The target is the nucleotidyl transferase AbiEii toxin of a Type IV TA system from Mesorhizobium.

Target sequence: MTTIEATRTFWDKVVVAHGLRRWYERRGELRQEGQRVSRHYYDLHCLLGSETGKAALGDLDLGADCVRHARMFFDRPDYDLASAVPGSFAIAPAPKMVDALTRDYANTAAMIFGTPPSFDDILESARQIEQDINTHS

Starting nanobody (VHH), numbered sequentially along the chain: EVQLVESGGGLVQPGGSLTLSCAASGSDFSKLAFAWYRQAPGKKRELVAGINTKDRTLYMDSVKGRFTISRDNAKNSVYLQMNSLRAEDTAVYYCAAGDPDSLEWVYWGQGTLVTVSS

This is the structural model for those sequences.
Amino acid sequence: MTTIEATRTFWDKVVVAHGLRRWYERRGELRQEGQRVSRHYYDLHCLLGSETGKAALGDLDLGADCVRHARMFFDRPDYDLASAVPGSFAIAPAPKMVDALTRDYANTAAMIFGTPPSFDDILESARQIEQDINTHS
Amino acid sequence: EVQLVESGGGLVQPGGSLTLSCAASGSDFSKLAFAWYRQAPGKKRELVAGINTKDRTLYMDSVKGRFTISRDNAKNSVYLQMNSLRAEDTAVYYCAAGDPDSLEWVYWGQGTLVTVSS
Repeated sequence: MTTIEATRTFWDKVVVAHGLRRWYERRGELRQEGQRVSRHYYDLHCLLGSETGKAALGDLDLGADCVRHARMFFDRPDYDLASAVPGSFAIAPAPKMVDALTRDYANTAAMIFGTPPSFDDILESARQIEQDINTHS
Repeated sequence: EVQLVESGGGLVQPGGSLTLSCAASGSDFSKLAFAWYRQAPGKKRELVAGINTKDRTLYMDSVKGRFTISRDNAKNSVYLQMNSLRAEDTAVYYCAAGDPDSLEWVYWGQGTLVTVSS
């Protein structure tokens, strides 16, 4: 059983969301559609609601370190990780991605115990994260 | 599905050496990136060293020159050679693996304890 701190997990998921958004912009398709790719946005929503995730959001040095590691280990040009910097993070799905992610979310929601959050709430969390990271002063 | 099993942890004196091993089973080993992470009591889990699918390596500054990560595709194994060990290297060491397509460390071992104590 691995243990991973929620602060690092938060930024790892931010990098995933950025990569998925840039992939869509380049390829016109949602990476891993139908394979619960929306889970990454669900995870960000849940982490943002935690004390650890809120603390992680303000730690831009940790974010830069997570991006540096992703560029070393997960280097795909279509993810455009070079643009994963404050001011140009692209976390919220593009409008055209939303329909595909909403369809995928039915699969993710089926795996959640209890009442799953609405996908609109999940999208709002992604928008908030993007705004906070890109306009941090 | 990839499973990772670490071994080689133990008690060692300061200045000593230890080799950690991570045996991987399941998916195509050569297509995975690997890393060693560690977590000391009361501290955040941190990257120690990583090796990508093209054998390029990365080390945290405090272990550069003392630790060496390597991989052996024939044995489906990743190694961490730890030399000149210090008390601050005491931690549980975890092997992690990820497919570059997933943008995340998906697979984790259960950890092996390294104690550096005089």

All structures here are computed, and every effect on binding is a prediction rather than a measurement.

## Variant 1: position 52

With asparagine 52 to isoleucine, the binder's predicted hold on the target is essentially unchanged. In CDR2, Asn52 only grazes target Met72 and Phe73, whereas Ile52 rests against Phe73. Binder Leu47 and Met60 also gain contacts with this patch, but binder Ala33 leaves it and Asp101 loses its salt bridge to target Arg31. These gains and losses may cancel. The starting design remains the template, the best design so far on which each variant is built.

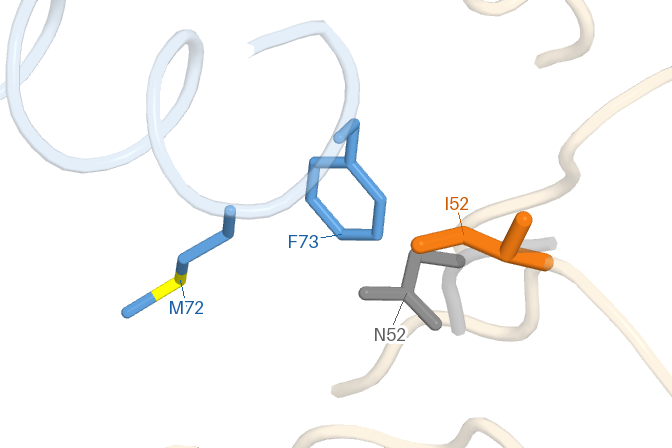
Asparagine 52 to isoleucine, with the old side chain in gray, the new one in orange, and target Met72 and Phe73 in blue. Dashes in these pictures mark polar contacts in a single prediction; the text counts only contacts that most of the models share.

## Variant 2: position 99

Once the aspartate 99 to serine substitution is made, the modeled interaction is greatly strengthened. This CDR3 residue has only marginal contact with the target, at Phe74 before and at Phe73 and Phe74 after, so contacts do not explain the gain. One possibility is that a small neutral side chain costs less than a carboxylate to shield from water near these rings. This variant becomes the template.

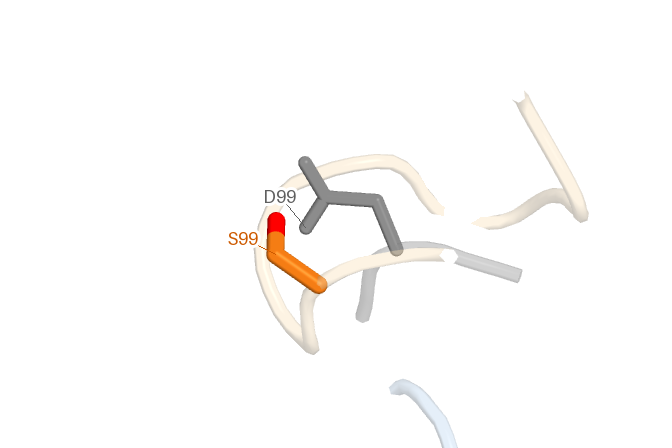
Aspartate 99 to serine, with no target residue near enough to be drawn.

## Variant 3: positions 101 and 105

Introducing aspartate 101 to proline and tryptophan 105 to leucine sharply lowers the binder's predicted affinity. In the template's CDR3, Asp101 forms salt bridges to target Arg31 and Arg76 and backbone hydrogen bonds with Arg31 and Tyr79, while Trp105 lies against target Phe73 and Phe74. The variant cannot be placed reliably on the target. Proline lacks both the charge and the backbone NH, and leucine offers less surface than an indole, so either could be responsible.

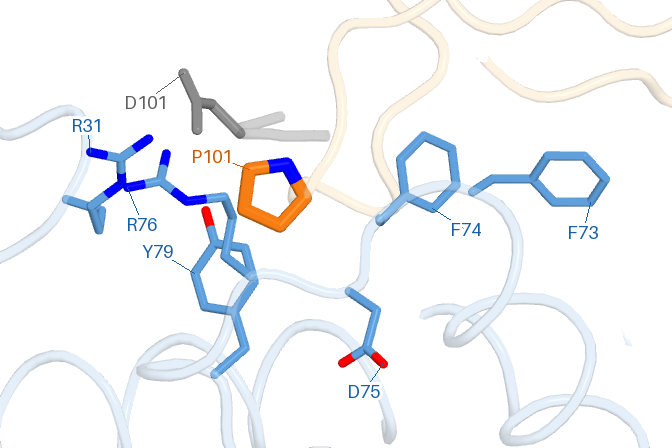
Aspartate 101 to proline, overlaid on the template's pose near target Arg31, Arg76 and Tyr79.

## Variant 4: positions 100 and 105

The variant with proline 100 to tryptophan and tryptophan 105 to glutamine is expected to bind far worse. Template Pro100 sits against target Arg76, and Trp105 covers the target's phenylalanine pair, but no dependable binding mode emerges for the variant. A bulky residue at 100 may disturb the loop, and polar glutamine is probably a poor partner for the aromatic patch.

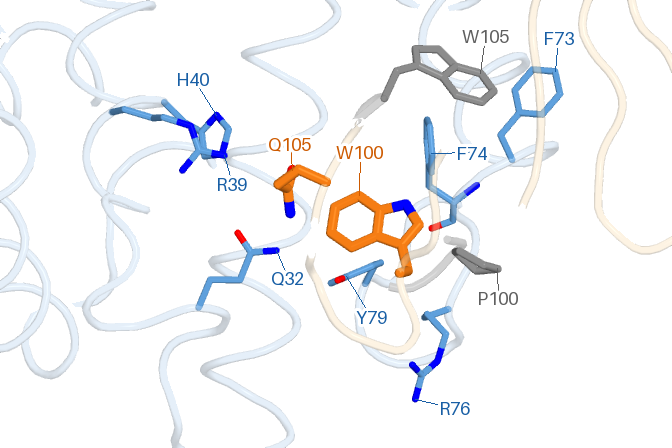
Proline 100 to tryptophan and tryptophan 105 to glutamine, overlaid on the template's pose near target Phe73, Phe74, Arg76 and Tyr79.

## Variant 5: positions 34 and 50

Changing phenylalanine 34 to isoleucine and glycine 50 to glutamate badly hurts predicted binding. Phe34 in CDR1 and Gly50 in CDR2 both lie at the fringe of target Phe73, and the variant's placement is uncertain. Glutamate may force a charge into a tight space by that ring, or isoleucine may alter the nanobody's own packing.

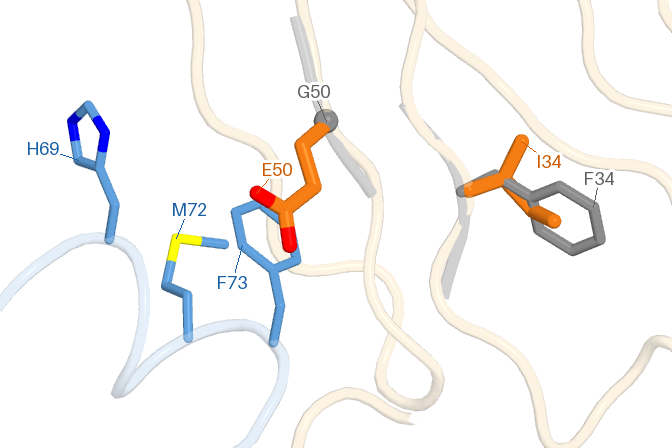
Glycine 50 to glutamate and phenylalanine 34 to isoleucine, overlaid on the template's pose near target His69, Met72 and Phe73.

## Variant 6: position 104

With glutamate 104 to phenylalanine, the binder's modeled hold loosens. Glu104 in CDR3 forms a salt bridge with target Arg39, which Phe104 exchanges for packing against target Val16 and His40. The rigid ring apparently gains too little there to repay the lost charge pair, and the template keeps Glu104.

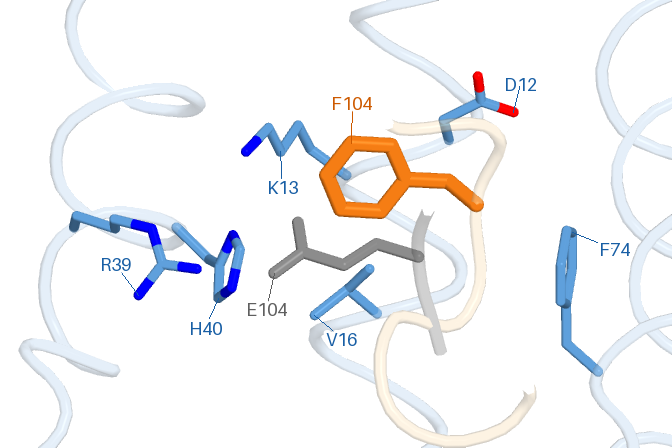
Glutamate 104 to phenylalanine, beside target Val16, Arg39 and His40.

## Variant 7: positions 99 and 104

Once serine 99 to phenylalanine and glutamate 104 to leucine are made, the computed interaction is severely undermined. Like Phe104, Leu104 gives up target Arg39 for Val16 and His40. Phe99, despite its size, only skims target Phe74. Bulk at 99 may strain CDR3, but its effect cannot be separated from that of the leucine.

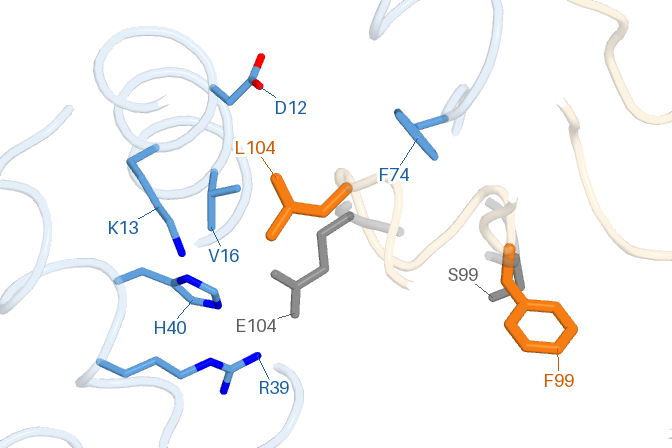
Glutamate 104 to leucine and serine 99 to phenylalanine, with target Val16, Arg39, His40 and Phe74.

## Variant 8: positions 57 and 105

Introducing threonine 57 to methionine and tryptophan 105 to valine greatly lowers predicted affinity. Thr57 in CDR2 only brushes target Met72, whereas Trp105 engages target Phe73 and Phe74. Neither replacement keeps a stable contact. The binder shifts, bringing its Ala35 onto target Phe73 and its Tyr37 onto target His69, while its Asn52 loses a hydrogen bond to the target's Met72 backbone. Removing the large indole is the likelier cause, though it is not isolated.

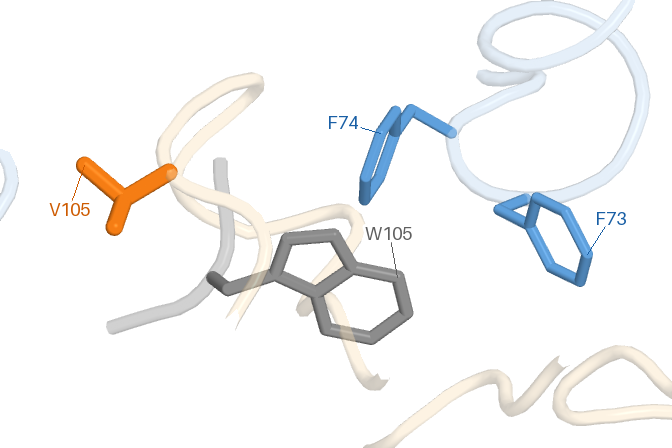
Tryptophan 105 to valine, beside target Phe73 and Phe74.

## Variant 9: position 52

The asparagine 52 to glutamine variant is predicted to bind far worse. In the template, Asn52 hydrogen-bonds to the backbone of target Met72 and leans on Phe73. With glutamine, the complex has no well-defined arrangement. Because isoleucine is tolerated in the starting design, the trouble may be the extra length of glutamine more than a strict need for the hydrogen bond.

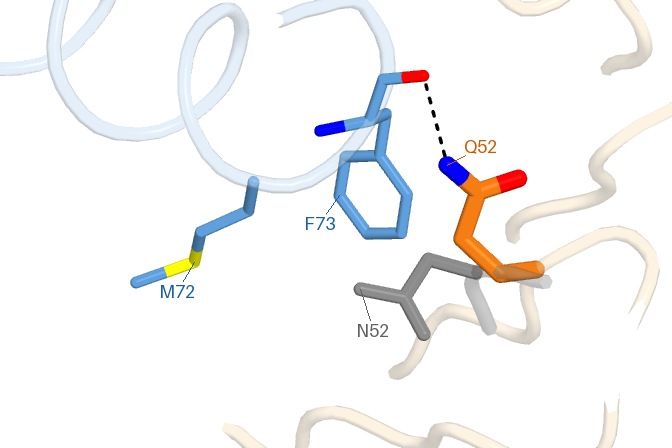
Asparagine 52 to glutamine, beside target Met72 and Phe73.

## Variant 10: positions 51 and 58

Changing isoleucine 51 to phenylalanine and leucine 58 to valine is roughly neutral for predicted binding. In CDR2, residue 51 stays peripheral to target Phe73, while residue 58 keeps target Met72 and trades His69 for Phe73. The binder repositions: its Arg45 gains a salt bridge to target Glu5 and its Leu47 reaches target Phe73, but its Asp101 loses the backbone hydrogen bond with target Tyr79. These changes seem to balance, and neither substitution is kept.

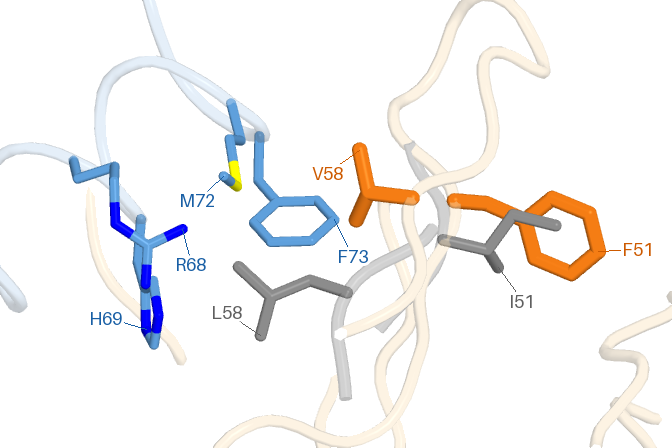
Leucine 58 to valine and isoleucine 51 to phenylalanine, with target Arg68, His69, Met72 and Phe73.

## Variant 11: position 101

With aspartate 101 to glutamate, the binder's computed hold loosens. Glu101 retains the salt bridge to target Arg76 and the backbone hydrogen bonds, but loses the salt bridge to target Arg31. A new contact between binder Pro100 and target Phe74 does not make up the difference. The shorter aspartate seems better placed to pair with both arginines.

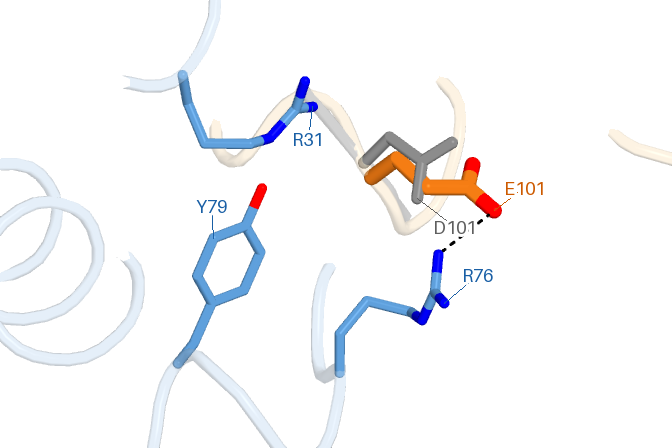
Aspartate 101 to glutamate, among target Arg31, Arg76 and Tyr79.

## Variant 12: positions 56 and 104

Once arginine 56 to asparagine and glutamate 104 to methionine are made, the predicted interaction is strengthened. Residue 56 in CDR2 hardly meets target Met72 in either form. Met104 gives up the salt bridge to target Arg39 and lies along the target helix at Asp12, Lys13 and Val16. Binder Pro100 gains contact with target Phe74 and takes over from Asp101 in backbone hydrogen bonding to target Tyr79, while binder Leu58 leaves target His69.

Flexible, unbranched methionine may follow this helix better than phenylalanine or leucine, although Asn56 could also contribute. Both substitutions enter the template.

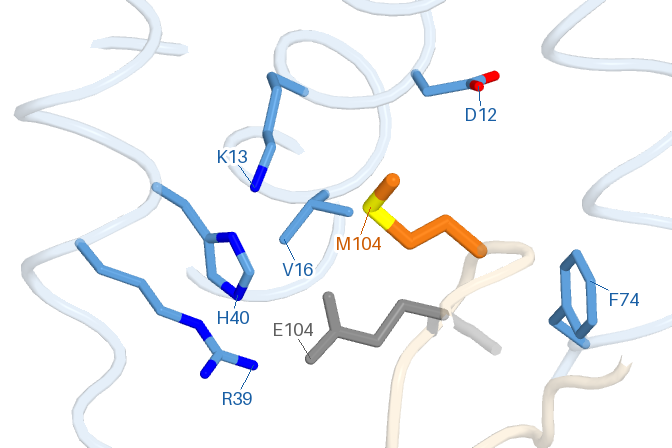
Glutamate 104 to methionine, with target Asp12, Lys13, Val16 and Arg39.

## Variant 13: positions 51 and 103

Introducing isoleucine 51 to alanine and leucine 103 to methionine raises the binder's predicted affinity. In CDR3, Leu103 contacts target Val16, Phe74 and Tyr79; methionine keeps Val16 and Tyr79 and reaches Gly19 instead of Phe74. Its longer chain may suit the hollow that glycine leaves on the helix. Residue 51 remains marginal, while binder Leu47 replaces Ala33 against target Phe73. The credit cannot be divided, and both substitutions are carried forward.

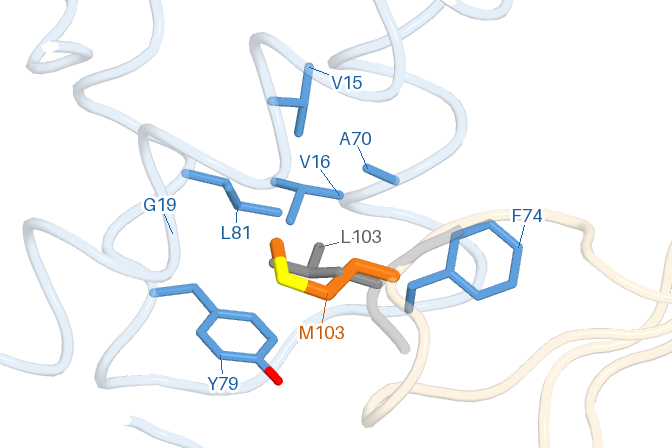
Leucine 103 to methionine, with target Val16, Gly19, Phe74 and Tyr79.

## Variant 14: positions 99 and 103

The variant with serine 99 to arginine and methionine 103 to leucine is expected to bind far worse. Leu103 keeps methionine's contacts and adds target Leu81, and Arg99, like serine, only grazes target Phe74. Binder Asp101 gains contacts with target Arg76 and Tyr79, but framework Arg45 and Leu47 lose target Glu5 and Phe73, respectively. Since earlier templates accommodate Leu103, the large, charged Arg99 is the more plausible cause.

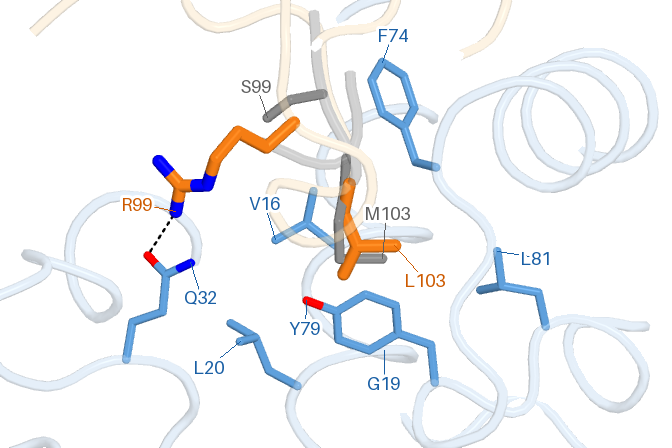
Methionine 103 to leucine and serine 99 to arginine, with target Val16, Gly19, Phe74, Tyr79 and Leu81.

## Variant 15: positions 56 and 103

Changing asparagine 56 to glutamine and methionine 103 to valine greatly hurts modeled binding. Residue 56 stays at the edge of target Met72. Val103 retains target Tyr79 but loses Val16 and Gly19, while binder Ala33 regains target Phe73. Valine is probably too short to reach across to the helix, though Gln56 may share the blame.

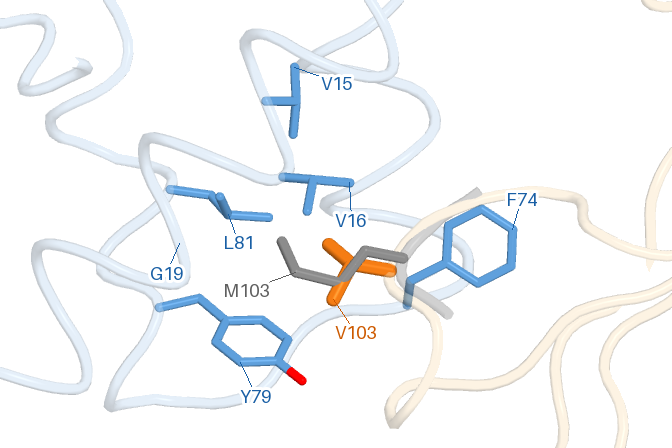
Methionine 103 to valine, with target Val16, Gly19 and Tyr79.

## Variant 16: position 98

With glycine 98 to arginine, the binder's predicted hold loosens drastically. Gly98, near the base of CDR3, makes only glancing contact with target Phe74, and the variant has no trustworthy placement. Arginine may not fit there, or the loop may need glycine's backbone freedom.

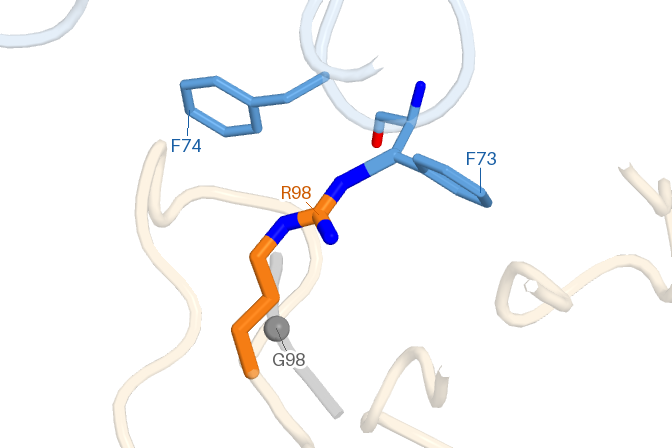
Glycine 98 to arginine, near target Phe73 and Phe74.

## Variant 17: positions 50 and 56

Once glycine 50 to aspartate and asparagine 56 to serine are made, the computed interaction is severely undermined. Template Gly50 and Asn56 lightly touch target Phe73 and Met72, respectively, and the variant's position is too uncertain to assign contacts. The parallel with Glu50 in variant 5 suggests that an acidic side chain fits poorly here, though neither is tested alone.

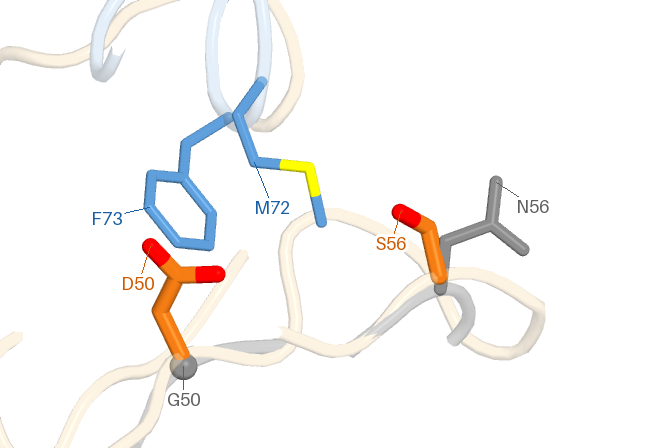
Glycine 50 to aspartate and asparagine 56 to serine, overlaid on the template's pose near target Met72 and Phe73.

## Top-ranked design

Variant 13 ranks best and is predicted to bind far better than the start, with a confidently modeled interface. It carries isoleucine 51 to alanine, arginine 56 to asparagine, aspartate 99 to serine, leucine 103 to methionine and glutamate 104 to methionine.

Final sequence: EVQLVESGGGLVQPGGSLTLSCAASGSDFSKLAFAWYRQAPGKKRELVAGANTKDNTLYMDSVKGRFTISRDNAKNSVYLQMNSLRAEDTAVYYCAAGSPDSMMWVYWGQGTLVTVSS

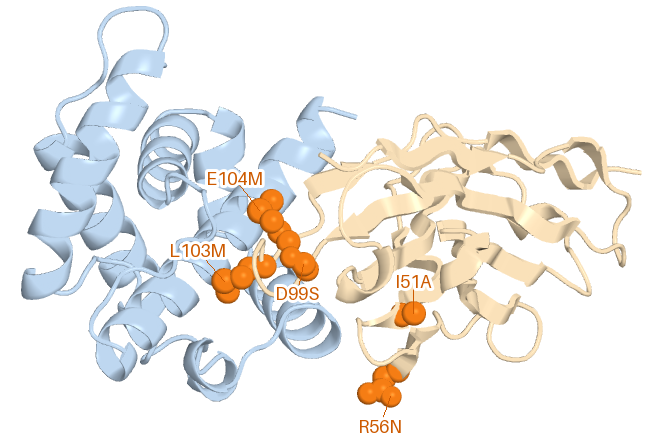
The whole final complex, with the target in pale blue, the binder in pale orange and side chains that differ from the start as orange spheres.

## What the target wants

The predictions favor covering target Met72, Phe73 and Phe74 with binder Leu47, Leu58, Pro100 and a large aromatic Trp105, with compact Asn52 hydrogen-bonding to the target backbone. Binder position 101 does better with aspartate than glutamate against target Arg31 and Arg76. Flexible methionines at binder positions 103 and 104 appear to suit the target helix from Asp12 to Gly19, though each arrives with another substitution. Framework Lys44 and Arg45 extend the interface to target Ile4 and Glu5.

The clearest predicted gain comes from small, neutral serine at binder position 99, which scarcely meets the target, and the models also favor keeping glycine at 50 and 98. Single substitutions argue against Gln52, Arg98, Glu101 and Phe104 in the binder. Paired substitutions suggest, less firmly, avoiding acids at 50, bulk at 99, a short side chain at 103 and the loss of Trp105.